# Substitutions in a minibinder against a putative addiction module antidote protein

The target, from unclassified Nitrospinota, possibly one domain of the full protein: MGRLIPQEESLARLLTGKKRIEAYLNAALEEDDPRAFLAAVRNVIKVKGGFTEISKAAKLNREHLYKSFSAKGNPRFDSLTATLNAIGYKIWIKPDPKTKGRFKPKKVKREKMSA

The starting binder, 73 residues long: MMTYEELAEEAYELARRAKEESKVASDEEHRFFFKFLSRELEIALKGLKNSEEYREKLENLMEIAREELKAVQ

Predicted structure:
Amino acid sequence: MGRLIPQEESLARLLTGKKRIEAYLNAALEEDDPRAFLAAVRNVIKVKGGFTEISKAAKLNREHLYKSFSAKGNPRFDSLTATLNAIGYKIWIKPDPKTKGRFKPKKVKREKMSA
Amino acid sequence: MMTYEELAEEAYELARRAKEESKVASDEEHRFFFKFLSRELEIALKGLKNSEEYREKLENLMEIAREELKAVQ
């Protein structure tokens, strides 16, 4: 009975320690489908105490937290940041080496950058 | 205690099987679970080639992979 069980025990074994969870969340952000990240946050919530504990820590209504990170959710930015902070993470912006910025300060003569 | 060569052979096969499972699983959570598991196995195996500090991480991931891949067979 119940062979489609989400492996909560397996998730708990996989998602141990801050570095593993960081890698997991970042890998989900790299997916083409942004819903992968919502699912990843949902799974981290499950292993870090569940929606009741995380919603209290994030100061969010539990049902709203659940809906925000559901398969069709679209959390507000403040809900997202509060949730990430509650599970121990902070959003940080880094340049994407694959994308050139539009801003060009002064003209730069160099053709190649040193490695 | 397994040698690097014994670990590498099994870890590579587990990573390959996890990657294949990530392509056939019907739901998003299982697809990503196995994709991430495969990715982490590969990273840990590459790390072990260069540093023994990755052995425990690799062995832990292999144990998870053995169990999860058996459960879906």
């Amino acid at each position: 009975m119940g062979r489609l069980i989400p492996q909560e025990e397996s998730l708990a074994r996989l998602l141990t320690g801050k570095k593993r969870i960081e890698a997991y969340l970042n890998a989900a952000l790299e997916e083409d489908d942004p819903r992968a990240f919502l699912a990843a946050v949902r799974n981290v919530i499950k292993v870090k105490g569940g929606f009741t504990e995380i919603s209290k820590a994030a100061k969010l209504n539990r049902e709203h937290l659940y809906k925000s990170f559901s398969a069709k959710g679209n959390p507000r930015f403040d809900s997202l940041t509060a949730t990430l902070n509650a599970i121990g993470y902070k959003i940080w912006i880094k340049p994407d080496p694959k994308t050139k910025g539009r801003f060009k300060p002064k003209k730069v003569k160099r053709e190649k950058m040193s490695a | 205690m397994m040698t690097y060569e014994e670990l590498a052979e099994e870890a590579y096969e587990l990573a390959r099987r996890a990657k294949e499972e990530s392509k056939v699983a019907s739901d998003e959570e299982h697809r990503f679970f196995f994709k991430f598991l495969s990715r982490e196995l590969e990273i840990a195996l590459k790390g072990l080639k260069n540093s023994e500090e990755y052995r425990e991480k690799l062995e832990n991931l292999m144990e998870i992979a053995r169990e999860e891949l058996k459960a879906v067979q």

The site combines the target's N-terminal loop with a helical surface, where L14, A23, Y24 and A27 form a largely nonpolar patch bordered by the charges of R13, R20, E30, E31 and R42. Binder helix 2 lays F32, F33 and F36 across it, while helix 3 runs past target S10, R13 and R20.

All structures and binding effects here are computed, so treat them as plausible estimates rather than measurements. Each step modifies the baseline, the best design so far. Substitutions always refer to the binder.

## E28->S

When E28->S is introduced, the predicted complex is tighter. On helix 2, E28 sits close to target D33, acid against acid. Serine makes no steady contact, so the gain probably comes from relieving that repulsion. S28 joins the baseline.

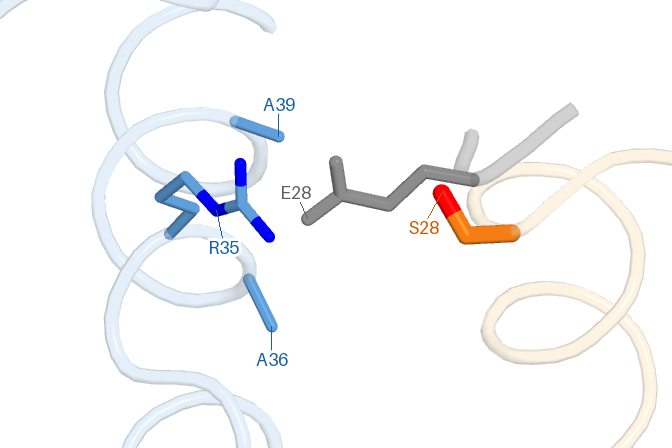
E28->S near target R35, A36 and A39, with the old side chain gray, the new one orange and target residues blue. Throughout, dashed lines are the polar contacts of just the one model drawn; the text counts only contacts that most of the models share.

## F36->Y

The F36->Y variant is predicted to underperform the baseline. F36 nestles among target L14, R20, A23, Y24 and A27, whereas tyrosine loses R20 and A23. The added hydroxyl may fit this largely nonpolar spot poorly. F36 stays.

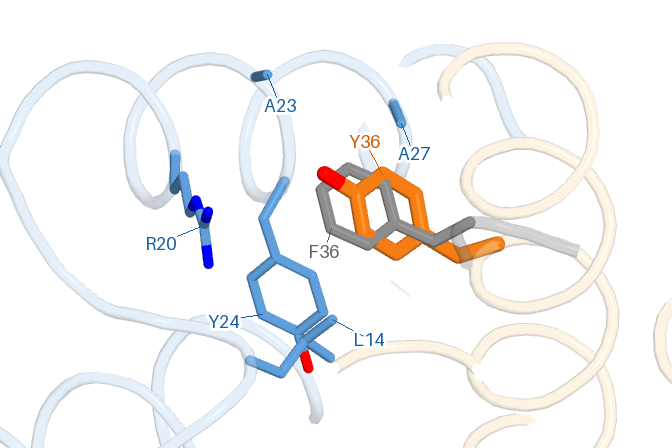
F36->Y among target L14, R20, A23, Y24 and A27.

## L61->S

The computed affinity with L61->S roughly equals the baseline's. This helix 3 position trades packing against target R20 for a hydrogen bond to it. Arginine offers both a greasy stem and a polar tip, which may explain the even exchange. L61 stays.

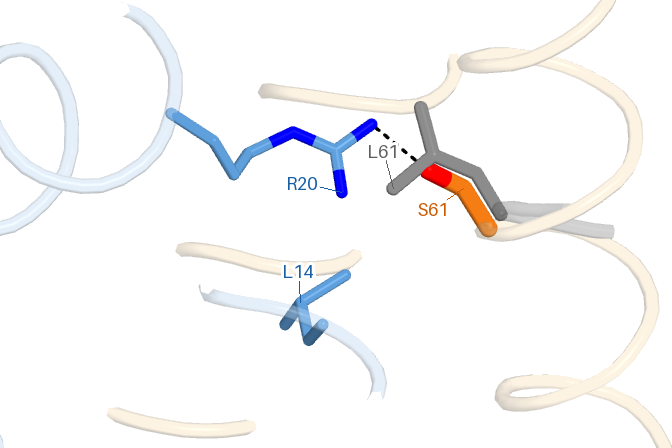
L61->S beside target L14 and R20.

## F32->L

F32->L is expected to come out behind the baseline. Leucine still lies against target Y24, A27 and A28 but no longer reaches E31, and binder F36 loses target A27. Looser local packing may contribute, and we keep F32.

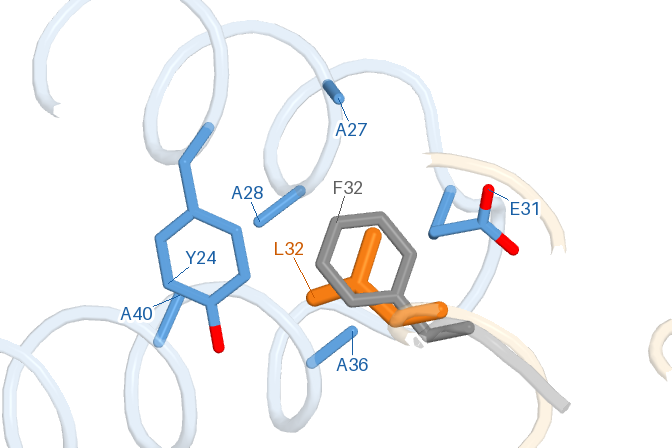
F32->L facing target Y24, A27, A28 and E31.

## L7->I and E68->H

Together, L7->I and E68->H make for a better predicted binder. Position 7, on helix 1, has no steady target contact either way. On helix 3, histidine preserves the glutamate's packing on target I5 and S10 and its hydrogen bond to S10.

New hydrogen bonds link binder E29 to target Q7 and the backbones of binder A71 and target R3. A better grip on the target's N-terminal stretch may be the reason, though neither substitution can be credited alone. Both enter the baseline.

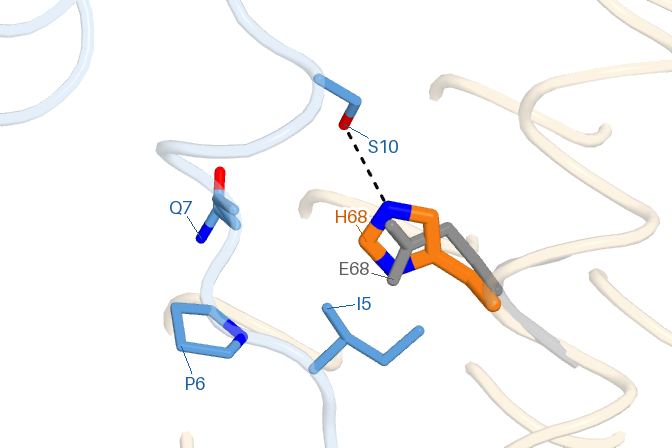
E68->H beside target I5, P6, Q7 and S10.

## E67->D

With E67->D, the modelled complex is much weaker. The shorter acid on helix 3 keeps the salt bridge to target R13. Farther away, binder H30 loses target L4 and I5, and binder E29 loses its backbone hydrogen bond to target Q7. The local contacts do not explain so large a drop. E67 stays.

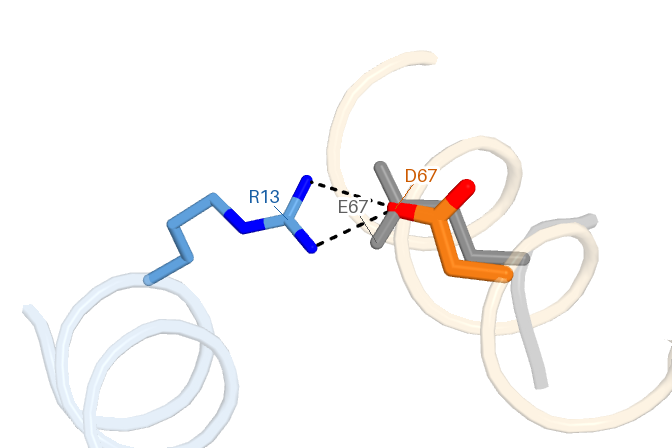
E67->D opposite target R13.

## K70->A

Predicted binding of the K70->A variant parallels the baseline. Neither side chain at this helix 3 position steadily touches the target, so there is little to gain or lose. K70 remains.

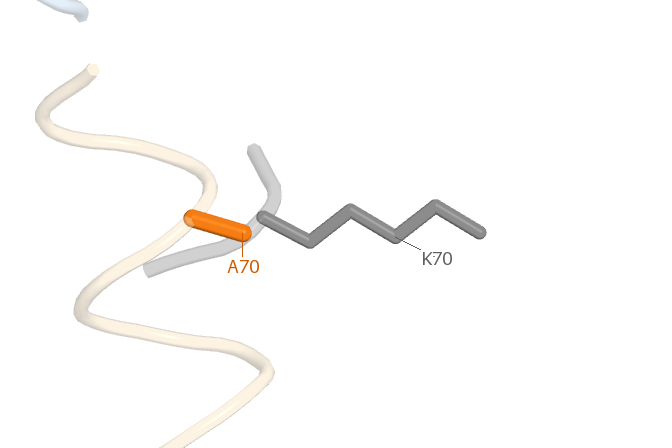
K70->A, with no target residue close enough to show.

## F34->W and R39->W

The predicted affinity with F34->W and R39->W trails the baseline badly. On helix 2, F34 only grazes target L4, while R39 forms a salt bridge with target E30. Neither tryptophan finds a steady contact. Losing the charge pair for unused bulk is a plausible cause, but the two effects cannot be separated. Both are dropped.

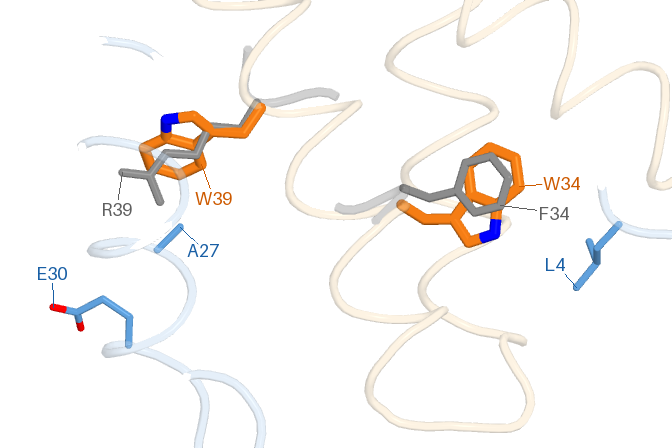
F34->W and R39->W near target L4, A27 and E30.

## F32->A and E67->D

F32->A with E67->D is expected to come out about level with the baseline. Alanine keeps only target A28 of the ring's partners, and D67 leaves target R13 and just brushes I5. Binder S28 gains packing and a hydrogen bond with target D33.

That may compensate, but the contacts do not really explain why this pair is tolerated when F32->L and E67->D each fare poorly alone. Neither the ring nor the salt bridge appears indispensable. The baseline stands.

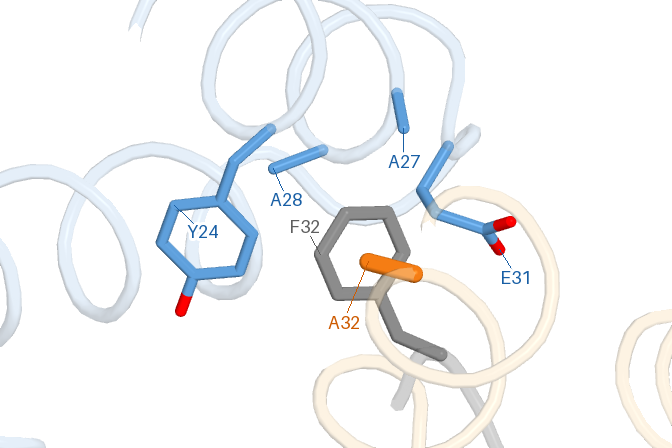
F32->A facing target Y24, A27, A28 and E31.

## L61->I

L61->I leaves predicted binding essentially unchanged. Isoleucine rests against target R20 as leucine does. Given the serine result, this position seems permissive. We keep L61.

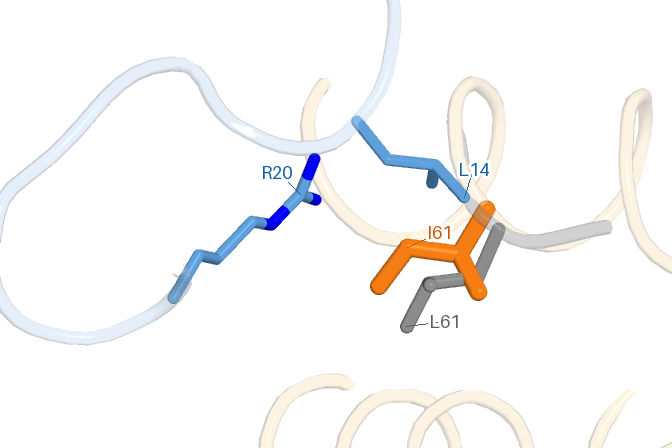
L61->I beside target L14 and R20.

## K57->D

When K57->D is introduced, the computed complex is tighter. On helix 3, K57 barely reaches target R20 and carries the same charge. Aspartate forms a salt bridge with it, presumably turning mild repulsion into attraction. D57 joins the baseline.

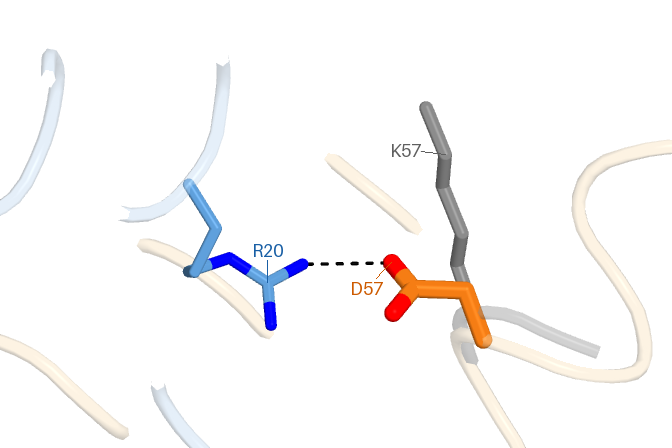
K57->D opposite target R20.

## E29->P and H68->I

The variant with E29->P and H68->I is predicted to underperform the baseline by a wide margin. Proline keeps the packing on target A39 but loses the hydrogen bond to Q7 and the salt bridge to R42. Isoleucine touches target S10 without hydrogen bonding and lets go of I5. Binder H30 also loses target L4 and I5.

Proline may disturb the start of helix 2, or the histidine may be missed. Neither substitution is kept.

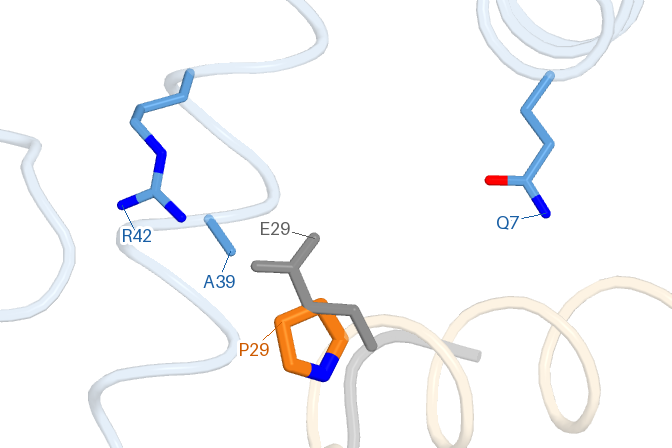
E29->P near target Q7, A39 and R42.

## E29->A

The expected affinity with E29->A about equals the baseline's. Alanine gives up target A39 and R42 and only skims Q7, so the glutamate's interactions seem dispensable. The previous drop therefore more likely reflects proline itself, H68->I or both. E29 remains.

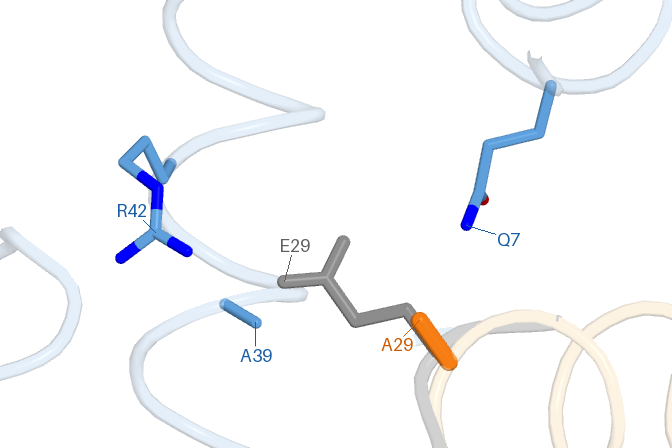
E29->A near target Q7, A39 and R42.

## F36->M

F36->M is predicted to come out roughly level with the baseline. Methionine retains only target A23 and Y24, while binder R31 gains a salt bridge to target E31 and binder K35 loses one. A flexible nonpolar chain apparently suits this spot better than tyrosine, despite touching less of it. F36 stays.

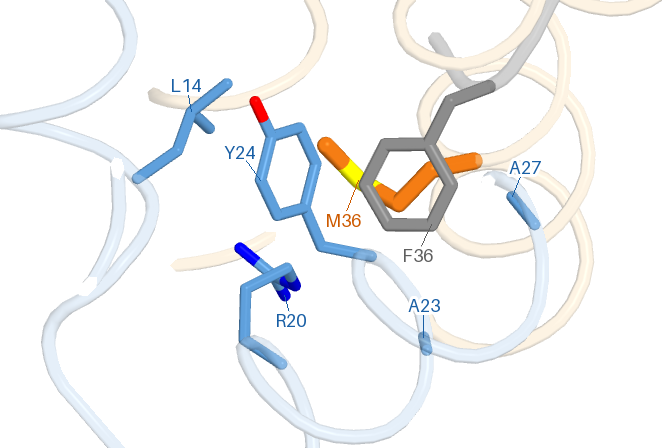
F36->M among target L14, R20, A23, Y24 and A27.

## R39->L and I64->Y

R39->L with I64->Y makes for a much worse predicted binder. Leucine loses the salt bridge to target E30 and finds no other partner. On helix 3, tyrosine keeps target S10 and L14 but loses R13, and the binder shifts on the target. The missing charge, the larger ring or both could be responsible. Both are discarded.

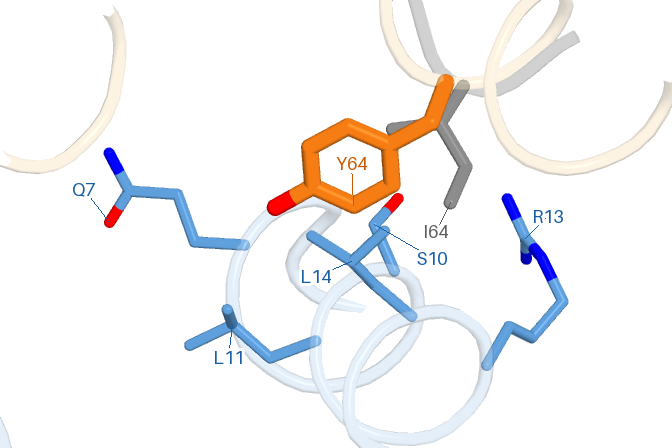
I64->Y near target Q7, S10, L11, R13 and L14.

## F32->L on the updated baseline

With F32->L, the modelled complex is again weaker. As before, position 32 loses target E31 and binder F36 loses target A27. New polar contacts from binder K35 to target A27 and E30 do not make up for it. Since alanine is tolerated alongside D67, size alone is unlikely to be the explanation. F32 stays.

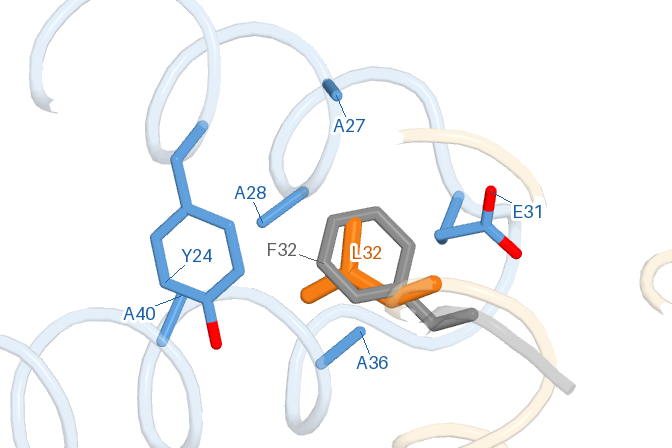
F32->L against target Y24, A27, A28 and E31.

## F36->K and A71->V

The variant with F36->K and A71->V falls far below the baseline in predicted binding. It has no reliably placed complex, so new contacts cannot be read. Lysine would bring a charge into the nonpolar patch near target R20. Valine might crowd the end of helix 3, where A71 packs on target I5 and pairs with the R3 backbone. Neither is carried forward.

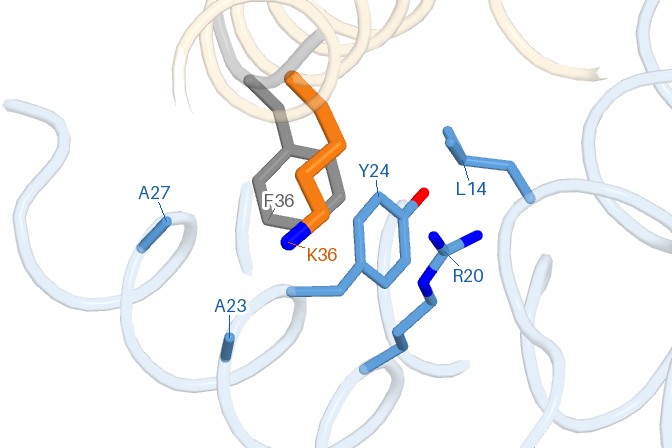
F36->K shown with target L14, R20, A23, Y24 and A27.

## F33->I and F36->Y

The computed affinity with F33->I and F36->Y trails the baseline by a long way. Position 33 moves from target Q7 and L14 to Y24. Tyrosine loses target A27 but hydrogen bonds to the R20 backbone, while binder H30 releases target L4 and I5. Tyrosine is already unfavorable alone, and losing the F33 ring may compound that. Both phenylalanines stay.

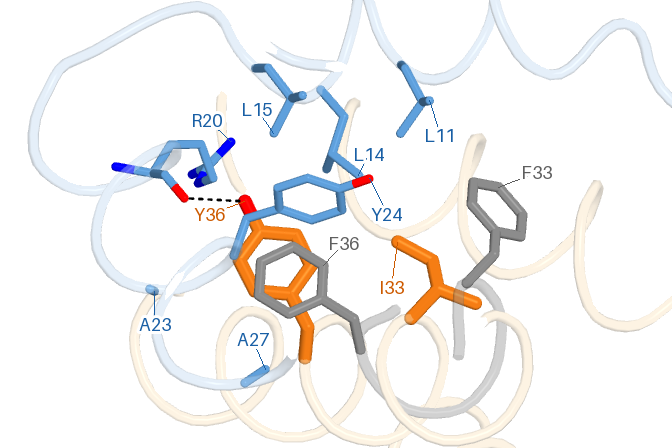
F33->I and F36->Y near target L14, R20, A23, Y24 and A27.

## I64->L

I64->L is expected to come out about level with the baseline. Leucine covers target S10, R13 and L14 just as isoleucine does, suggesting that either medium aliphatic chain fits. I64 stays.

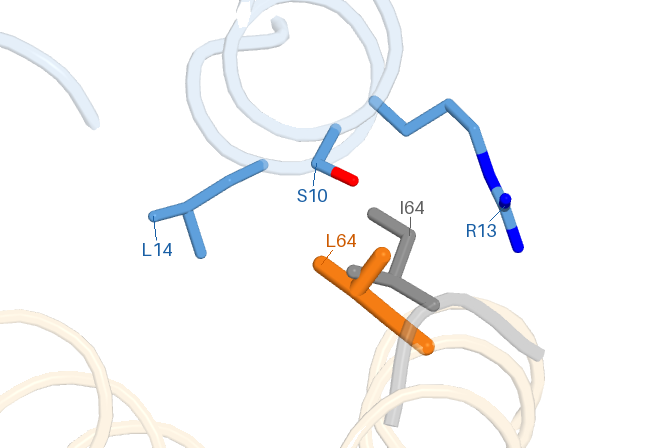
I64->L against target S10, R13 and L14.

## The resulting design

The best design carries L7->I, E28->S, K57->D and E68->H. It is predicted to bind far better than the start, with a confidently modelled interface.

Its sequence: MMTYEEIAEEAYELARRAKEESKVASDSEHRFFFKFLSRELEIALKGLKNSEEYREDLENLMEIAREHLKAVQ

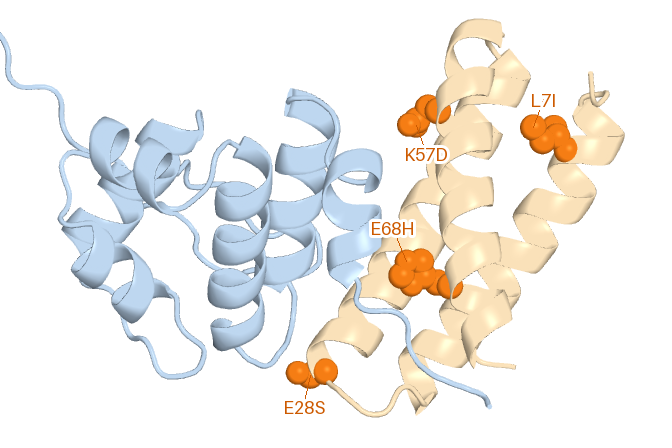
The whole final complex, with the target pale blue, the binder pale orange and side chains changed from the start as orange spheres.

## What this target wants

The predictions favor a nonpolar core on binder helix 2, with F32, F33 and F36 covering target L14, Y24 and A27. Methionine can serve at 36, and isoleucine or leucine at 64 on helix 3. At the target's N-terminal stretch, the favored arrangement has binder H30 on L4, H68 against I5 and S10, and A71 paired with the R3 backbone.

Around the rim, they favor matching charges: an acid at binder 57 for target R20 and neutral serine at 28 near target D33. Binder R39 opposite target E30 looks worth keeping, though it is only ever replaced in pairs. Positions 61 and 70 are forgiving, and 29 accepts alanine.

They disfavor leucine at 32, tyrosine at 36 and aspartate at 67 on its own. Proline at 29, lysine at 36, tyrosine at 64 and tryptophan at 34 or 39 also warrant caution, though each appears only in a losing pair.